# Designing a nanobody against toxin ParE1

The target is toxin ParE1 from Cyanobacteriota.

Target sequence: MNNCFLSRQASQDLDAISDYFLARNIEAGERICLEFTQKCEKLMRFPKLGRSYDAIRSGMRGLPLEGYIIFYQVVDDGVEILRVLGGRQNLEEIFSD

Starting nanobody, numbered sequentially along the chain: EVQLVESGGGLVQPGGSLRLSCAASGFTFSNSYYSWVRQAPGKGLEWVATISYDGSYIDYVDSVKGRFTISRDNAKKSLYLQMNSLRAEDTAVYYCAKNLTPSPNVFYRGQGTLVTVSS

A model of the two together, with the target as the first chain:
């Protein structure tokens, strides 16, 4: 069975996103969590579905999720979600450390 | 900051019992589905059980039904797995897993606790 592992930072990113939407629109929060899960299920079947972001971080790929990007890498038994970030954030600064 | 820490593993004889615990910190425990998954030596991950944030949804893999009980204590931010009538095939590293939805394949997990069932 292939898996979608969440990094610590990705789990924190998703908690913040979920909390944001649940505070404003419970249905929107539930929808984005379901869409995230569905996107992850696609990644488990098609690990190279997302665009390459090698220029920012070697091995990193990204897949859109509404106004966010799911950043991930391919691992031996699935994919590992590295971050889930808004599309307007400065990626070089975030991933530079 | 964000952590899941499993404990309670050990060596036990067939037919014995163990209770696993998982302490959650650094996130909102009550918003999440929680699962136990396990990995037997040389095998892939196997889902064991899932519990919803309010406990209204609980499900188990067929091989543990009637023997294992998942529970949670939201005030203590803790997840538990009571394992009774243990068998050799239950030998595995057991992981506490945080899920956003009831899907068991998308999760953040701790480092695990080893359960060995051997005479």
């Amino acid at each position: 069975m292939n898996n979608c592992f969440l990094s610590r930072q990705a789990s924190q990113d998703l908690d913040a996103i979920s909390d944001y939407f649940l505070a404003r629109n419970i249905e929107a929060g539930e929808r984005i969590c379901l869409e995230f899960t569905q996107k992850c299920e696609k990644l488990m079947r098609f690990p190279k579905l997302g665009r390459s972001y090698d220029a920012i971080r070697s091995g990193m790929r990204g897949l859109p999720l509404e106004g966010y990007i799911i950043f991930y890498q391919v691992v031996d038994d699935g994919v590992e979600i590295l971050r889930v970030l808004g599309g307007r954030q400065n990626l070089e600064e975030i991933f530079s450390d | 900051e964000v952590q899941l820490v499993e404990s309670g593993g050990g060596l036990v004889q067939p037919g014995g019992s163990l209770r696993l615990s998982c302490a959650a910190s650094g996130f909102t425990f009550s918003n999440s589905y929680y699962s136990w998954v396990r990995q037997a030596p040389g095998k892939g991950l196997e889902w064991v059980a899932t519990i919803s944030y309010d406990g209204s949804y609980i499900d188990y893999v067929d091989s543990v039904k009637g023997r294992f009980t998942i529970s949670r204590d939201n005030a203590k931010k803790s997840l538990y797995l009571q394992m009774n009538s243990l068998r050799a095939e239950d030998t595995a590293v057991y992981y506490c897993a945080k899920n956003l939805t009831p899907s068991p394949n998308v999760f953040y997990r701790g480092q695990g606790t080893l359960v060995t069932v051997s005479s």

All structures and outcomes here are computed predictions, not measurements, and real binding may differ.

## Step 1: Position 105

Q: In the nanobody's CDR3 loop, Asn105 rests against the target's Met1 and Met44 and pairs its backbone with that of Cys4. What happens on mutating asparagine 105 to tryptophan?

A: The design ranks lower, so the starting sequence remains the template, the best design so far, on which each step builds. The model cannot place the mutant reliably. Perhaps the rigid double ring is too bulky here.

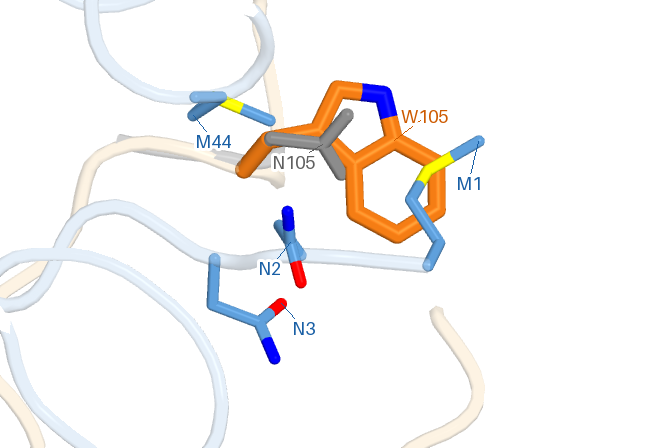
Asparagine 105 (gray) to tryptophan (orange), with target Met1, Asn2, Asn3 and Met44 (blue). Dashes in these pictures mark polar contacts in a single prediction; the text counts only contacts that most of the models share.

## Step 2: Position 108

Q: The binder's Tyr108 lies across target Leu6, Ser7, Arg8 and Ser11. How does tyrosine 108 to serine fare?

A: It ranks worse and is dropped. No dependable pose emerges, but serine is probably too small to cover the surface that the aromatic ring spans.

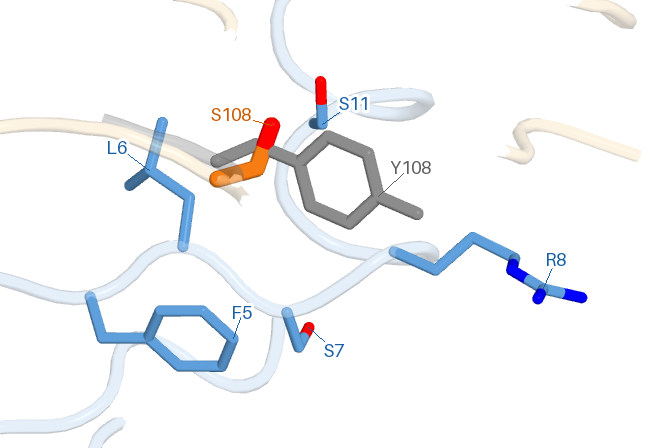
Tyrosine 108 to serine, beside target Leu6, Ser7, Arg8 and Ser11.

## Step 3: Position 107

Q: Phe107 of the binder touches target Asn3 and Phe5, while its backbone hydrogen-bonds to those of Cys4 and Leu6. What does phenylalanine 107 to leucine do?

A: By the model, this mutant is less likely to bind, and the template stays. Its placement on the target is uncertain. Leucine is also hydrophobic, so the result suggests that the ring's size or flat shape matters.

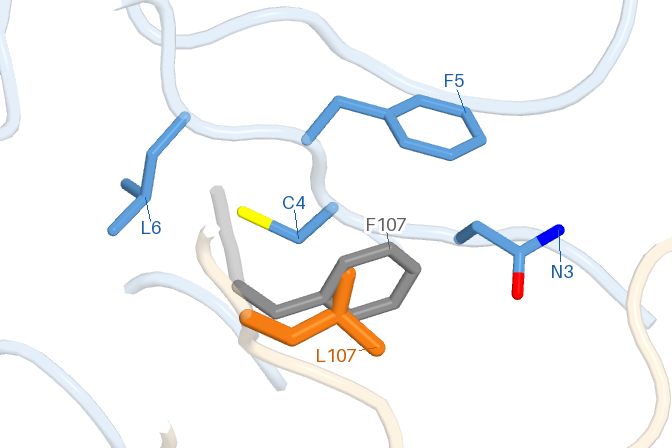
Phenylalanine 107 to leucine, with target Asn3, Cys4, Phe5 and Leu6.

## Step 4: Position 100

Q: The binder's Leu100 sits against the target's hydrophobic Leu14 and Phe36. What follows from leucine 100 to tryptophan?

A: The design ranks far higher and becomes the template. Trp100 contacts target Leu6, Ser11, Leu14 and Cys33 and hydrogen-bonds to Asp15. Elsewhere, binder Ser103 gains a hydrogen bond to target Glu41. Tryptophan likely suits this site because it combines a broad nonpolar face with a ring NH that can reach the neighbouring acid.

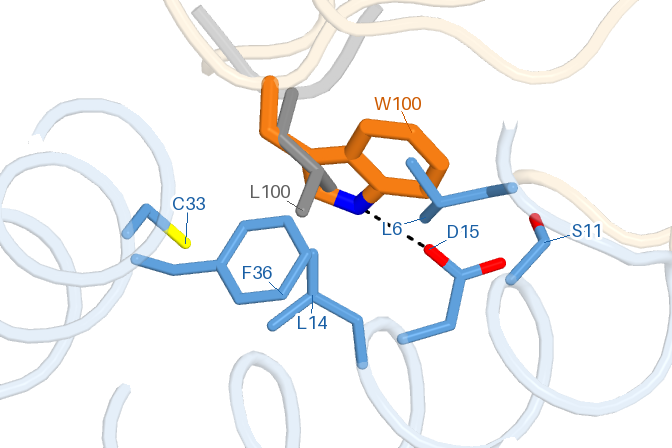
Leucine 100 to tryptophan, among target Leu6, Ser11, Leu14, Asp15, Cys33 and Phe36.

## Step 5: Position 103

Q: Ser103 in CDR3 now hydrogen-bonds to target Glu41. How does serine 103 to asparagine compare?

A: It ranks about the same, and the template keeps serine. Asparagine preserves the bond to Glu41 and also leans on target Thr37, an addition that seems to count for little in this design.

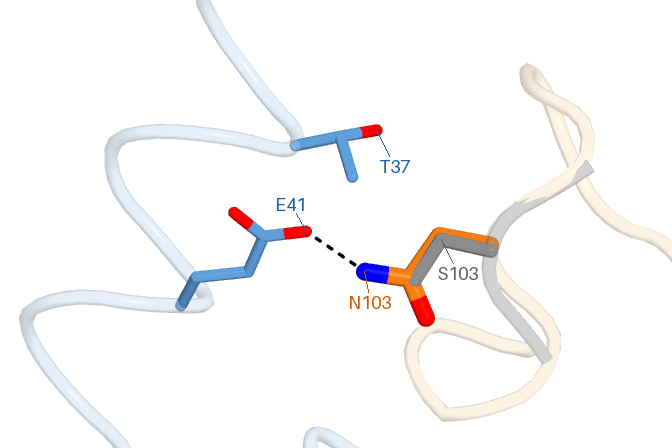
Serine 103 to asparagine, near target Thr37 and Glu41.

## Step 6: Position 100

Q: The binder's Trp100 meets target Leu6, Ser11, Leu14 and Cys33 and donates a hydrogen bond to Asp15. What about tryptophan 100 to tyrosine?

A: This ranks lower, so tryptophan stays. Tyrosine retains the packing with Leu6, Leu14 and Cys33 and the bond to Asp15, but hydrogen-bonds to the backbone of Ser11 in place of packing against that residue. Binder Glu1 also gains a salt bridge to target Arg8. These contacts do not clearly explain the drop, though the smaller ring may fill the site less fully.

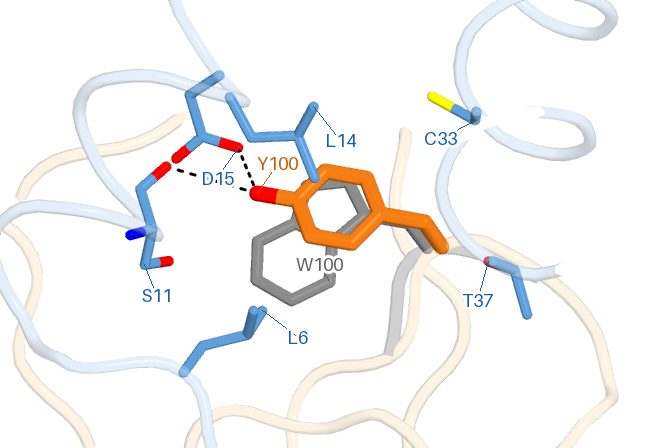
Tryptophan 100 to tyrosine, with target Leu6, Ser11, Leu14, Asp15 and Cys33.

## Step 7: Positions 32 and 105

Q: Ser32, in the binder's CDR1, has no lasting contact with the target. Binder Asn105 touches target Met44 and pairs with the Cys4 backbone. What comes of combining serine 32 to lysine with asparagine 105 to arginine?

A: The pair ranks better, and both mutations enter the template. Lys32 forms a salt bridge with target Asp15. Arg105 keeps the Cys4 and Met44 contacts and adds a hydrogen bond to the backbone of target Asn2, while binder Lys98 gains one to target Ser11. Extra positive charge beside Asp15 plausibly helps, but neither mutation can be credited alone.

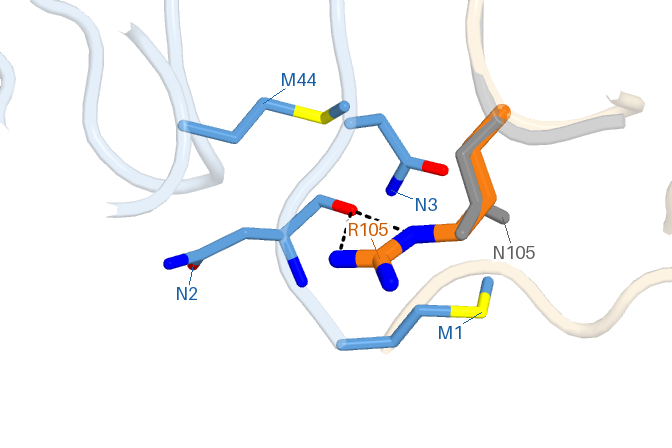
Asparagine 105 to arginine, with target Met1, Asn2, Asn3 and Met44.

## Step 8: Position 106

Q: Val106 in CDR3 nestles against target Cys4, Phe36 and Cys40. What is the effect of valine 106 to isoleucine?

A: The design ranks far worse, and valine stays. Isoleucine still meets Cys4 and Cys40 but trades Phe36 for target Leu6 and Thr37. Meanwhile, binder Trp100 loses its contacts with Leu6, Ser11 and Asp15. One extra carbon appears enough to crowd this spot and unsettle the tryptophan.

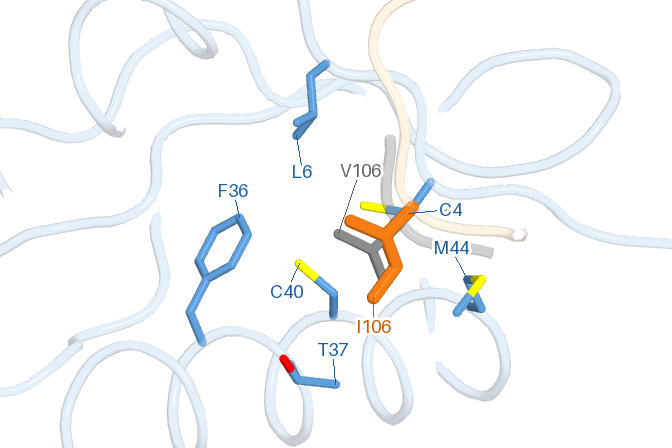
Valine 106 to isoleucine, among target Cys4, Leu6, Phe36, Thr37 and Cys40.

## Step 9: Position 101

Q: Thr101 in CDR3 rests on target Cys33. Where does threonine 101 to glycine leave the design?

A: Its rank is essentially unchanged, and the template keeps threonine. Glycine makes no consistent contact with the target, which suggests that the threonine side chain contributes little.

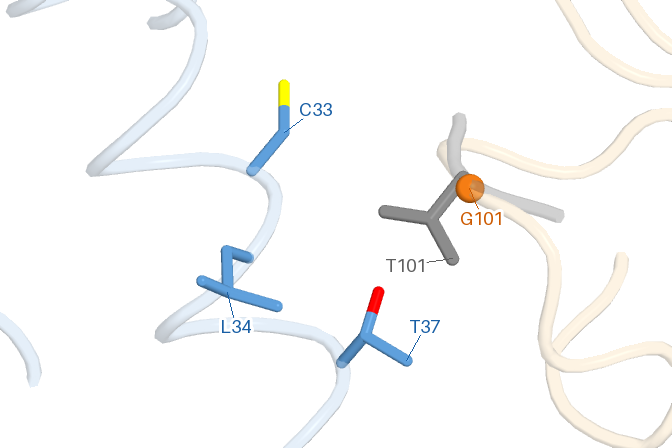
Threonine 101 to glycine, beside target Cys33, Leu34 and Thr37.

## Step 10: Positions 32 and 108

Q: Binder Lys32 forms a salt bridge with target Asp15. Binder Tyr108 covers target Leu6, Ser7, Arg8 and Ser11 and hydrogen-bonds to Arg8. How do lysine 32 to arginine and tyrosine 108 to serine fare together?

A: The result is far less likely to bind, by the model, and neither is kept. Arg32 maintains the salt bridge, but Ser108 offers only a hydrogen bond to Ser11. The backbone of binder Val2 also loses its bonds to target Arg8 and Gln12. Losing the tyrosine ring is the likelier cause, since that mutation ranks worse alone in step 2.

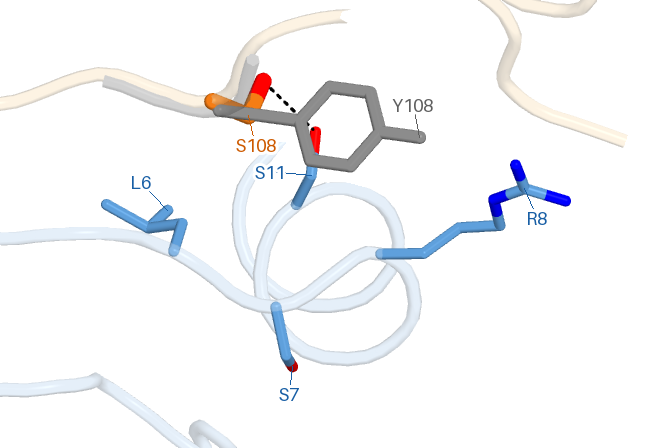
Tyrosine 108 to serine, with target Leu6, Ser7, Arg8 and Ser11.

## Step 11: Positions 101 and 107

Q: Binder Thr101 touches target Cys33, and binder Phe107 lies against target Asn3 and Phe5, with backbone bonds to Cys4 and Leu6. What happens with threonine 101 to valine plus phenylalanine 107 to leucine?

A: The combination ranks far lower and is discarded. Val101 reaches target Cys33, Leu34 and Thr37. Leu107 keeps the backbone bonds and Phe5 but lets go of Asn3. Step 3 points to the missing phenylalanine ring as a cause, although valine may share the blame.

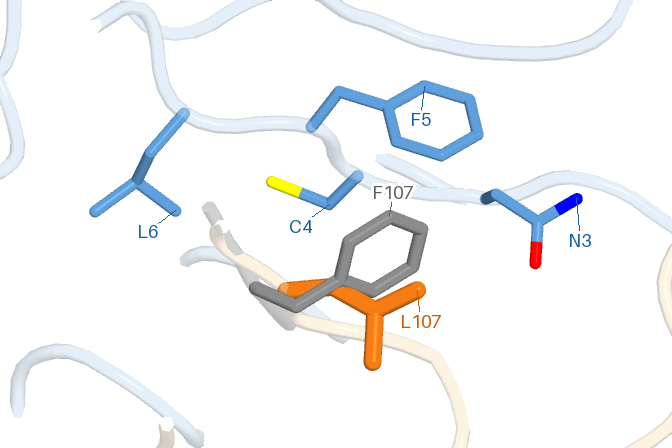
Phenylalanine 107 to leucine, beside target Asn3, Cys4, Phe5 and Leu6.

## Step 12: Positions 100 and 106

Q: Binder Trp100 contacts target Leu6, Ser11, Leu14, Asp15 and Cys33, while binder Val106 meets target Cys4, Phe36 and Cys40. What do tryptophan 100 to phenylalanine and valine 106 to isoleucine do together?

A: They rank far worse, leaving the template as it is. Phe100 touches Leu14, Cys33 and Phe36 but has no hydrogen-bond donor for Asp15. Ile106 again swaps Phe36 for target Leu6 and Thr37, and binder Ser103 loses its bond to target Glu41. Isoleucine alone causes a large drop, so phenylalanine's share is unknown.

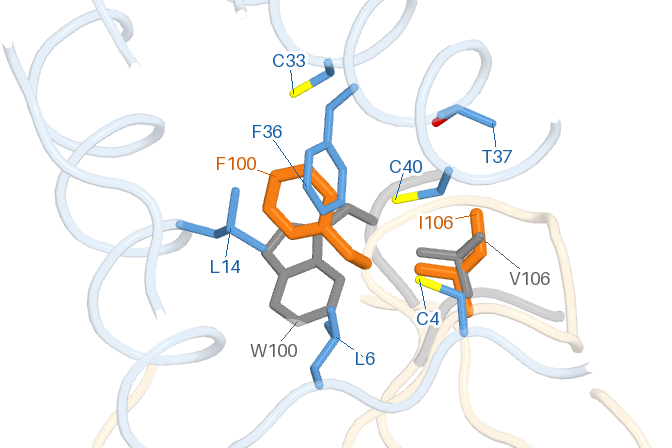
Tryptophan 100 to phenylalanine and valine 106 to isoleucine, with target Cys4, Leu6, Leu14, Cys33, Phe36, Thr37 and Cys40.

## Step 13: Position 98

Q: Near the start of CDR3, Lys98 hydrogen-bonds to target Ser11 and forms a salt bridge with Asp15. What does lysine 98 to serine bring?

A: The mutant ranks far lower, and lysine stays. The model finds no trustworthy arrangement of the complex. Serine lacks lysine's reach and charge, and the binder's Lys32 apparently cannot make up for them.

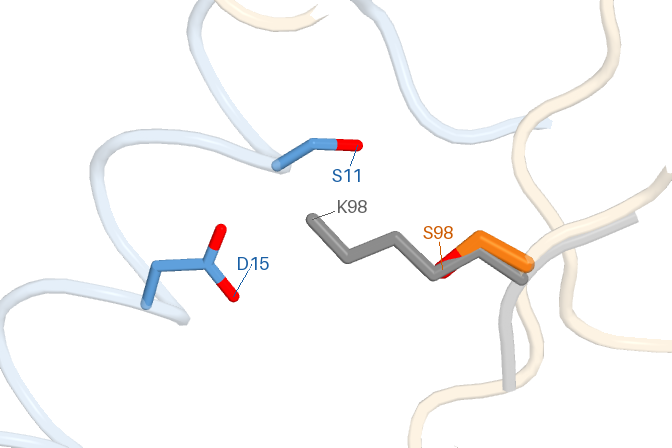
Lysine 98 to serine, near target Ser11 and Asp15.

## Step 14: Position 106

Q: The binder's Val106 sits among target Cys4, Phe36 and Cys40. How does the design respond to valine 106 to aspartate?

A: By the model it is far less likely to bind, and the mutation is dropped. Asp106 only grazes target Leu6, and binder Ser103 loses its bond to target Glu41. Burying a charge among nonpolar side chains is costly, which probably explains why aspartate leaves the site.

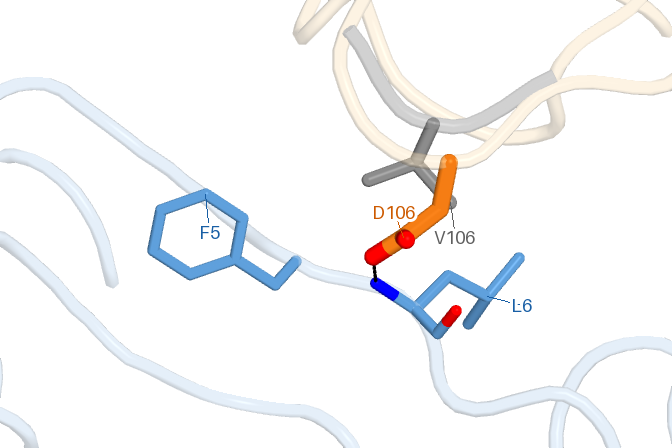
Valine 106 to aspartate, with the old binder overlaid on the new pose, near target Phe5 and Leu6.

## Step 15: Position 101

Q: The template's Thr101 lies against target Cys33. What results from threonine 101 to proline?

A: It ranks far worse, so threonine remains. The Pro101 backbone hydrogen-bonds to target Thr37, which binder Pro102 now touches too. Binder Trp100 leaves target Leu6 and Ser11 for Phe36 and the Cys33 backbone, and binder Lys32 loses its salt bridge to target Asp15. Since glycine is tolerated here, the likely trouble is that proline's rigid ring reshapes the loop.

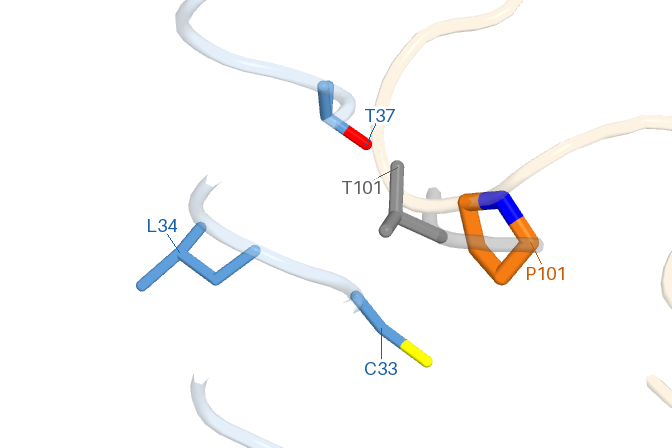
Threonine 101 to proline, with target Cys33, Leu34 and Thr37.

## Step 16: Position 100

Q: Binder Trp100 spans target Leu6, Ser11, Leu14 and Cys33 and bonds to Asp15. How does tryptophan 100 to serine compare?

A: This design ranks far lower and is set aside. Serine merely brushes Leu6, Leu14 and Cys33. Binder Thr101 shifts from target Cys33 to Phe36, and binder Val106 picks up Leu6, but these adjustments seemingly cannot replace the large ring.

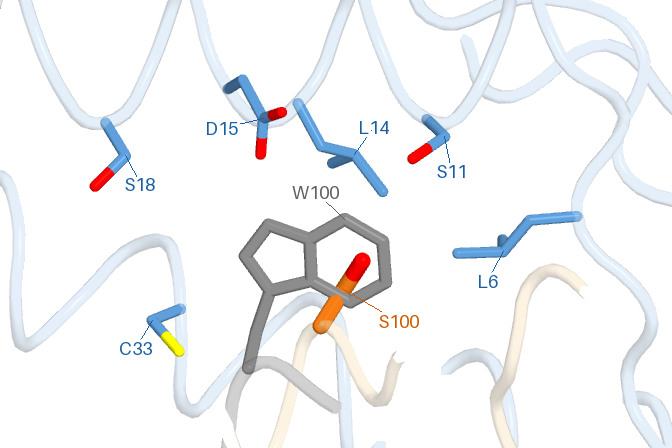
Tryptophan 100 to serine, among target Leu6, Ser11, Leu14, Asp15 and Cys33.

## Step 17: Position 100

Q: Starting from the same Trp100, with its packing around target Leu14 and its bond to Asp15, what does tryptophan 100 to isoleucine do?

A: It ranks far worse, and tryptophan is retained. Isoleucine contacts target Leu6, Leu14 and Phe36 but cannot hydrogen-bond to Asp15, and binder Ser103 loses its bond to target Glu41. Hydrophobic character alone appears insufficient here.

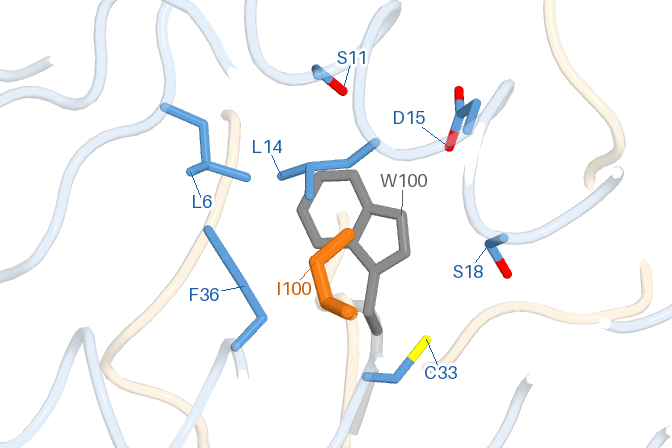
Tryptophan 100 to isoleucine, with target Leu6, Ser11, Leu14, Asp15, Cys33 and Phe36.

## Step 18: Position 103

Q: Binder Ser103 hydrogen-bonds to target Glu41. How does serine 103 to asparagine fare in a template that carries Lys32 and Arg105?

A: It ranks higher and becomes the new template. Asn103 holds the Glu41 bond and adds packing against target Thr37. The same contacts appear in step 5, so they do not explain the different outcome. The mutation's value may depend on the surrounding sequence.

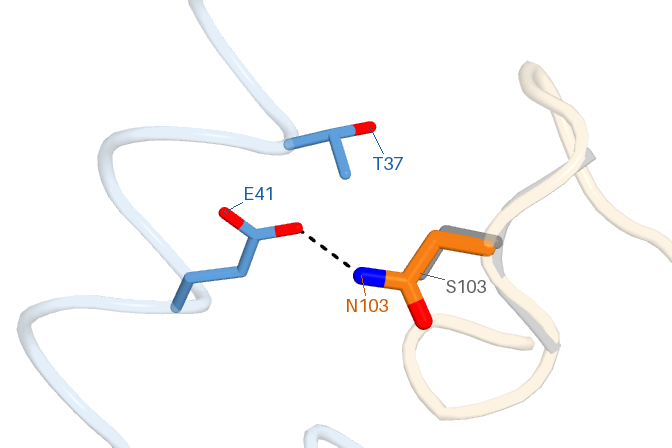
Serine 103 to asparagine, beside target Thr37 and Glu41.

## Step 19: Position 105

Q: Binder Arg105 now lies along target Met1 and Met44 and pairs with the Cys4 backbone. What follows from arginine 105 to methionine?

A: The mutant is less likely to bind, by the model, so arginine stays. Met105 keeps only the backbone bond. Arginine's long chain may lie better across the target's methionines while leaving its charged tip in water.

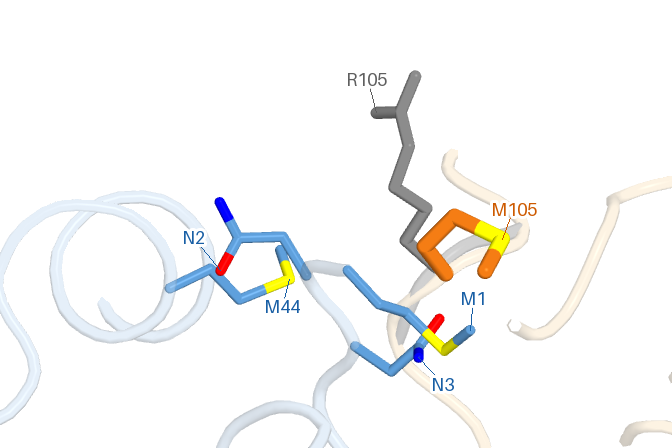
Arginine 105 to methionine, with target Met1, Asn2, Asn3 and Met44.

## The final design

The best design is the template from step 18: EVQLVESGGGLVQPGGSLRLSCAASGFTFSNKYYSWVRQAPGKGLEWVATISYDGSYIDYVDSVKGRFTISRDNAKKSLYLQMNSLRAEDTAVYYCAKNWTPNPRVFYRGQGTLVTVSS

It carries serine 32 to lysine, leucine 100 to tryptophan, serine 103 to asparagine and asparagine 105 to arginine. It ranks far higher than the start, and its interface is predicted with confidence.

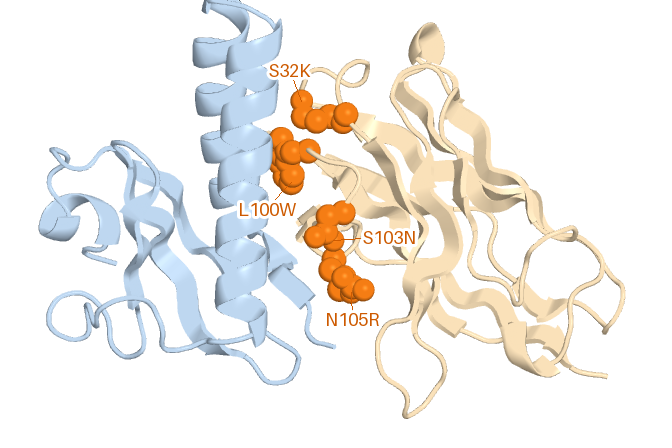
The final complex, with the target pale blue, the binder pale orange and side chains that differ from the start as orange spheres.

## What ParE1 wants from a binder

The predictions favor an interface carried mainly by CDR3. At binder position 100 they prefer tryptophan, which covers the target surface around Leu6, Leu14 and Cys33 and hydrogen-bonds to Asp15. Leucine, isoleucine, serine and even tyrosine rank lower. They also favor positive charge facing target Asp15, from Lys98 and possibly Lys32.

Binder positions 105 and 107 pair with the target backbone at Cys4 and Leu6. Along this stretch, the favored side chains are a long, polar-tipped arginine at 105, a compact nonpolar valine at 106, and the aromatic rings of Phe107 and Tyr108. At 103, a hydrogen-bond donor suits target Glu41, with asparagine ahead in the later template.

The predictions argue against tryptophan or methionine at 105, extra bulk or negative charge at 106, and removing the rings at 107 and 108. Position 101 can do without its side chain, but proline there is strongly disfavored.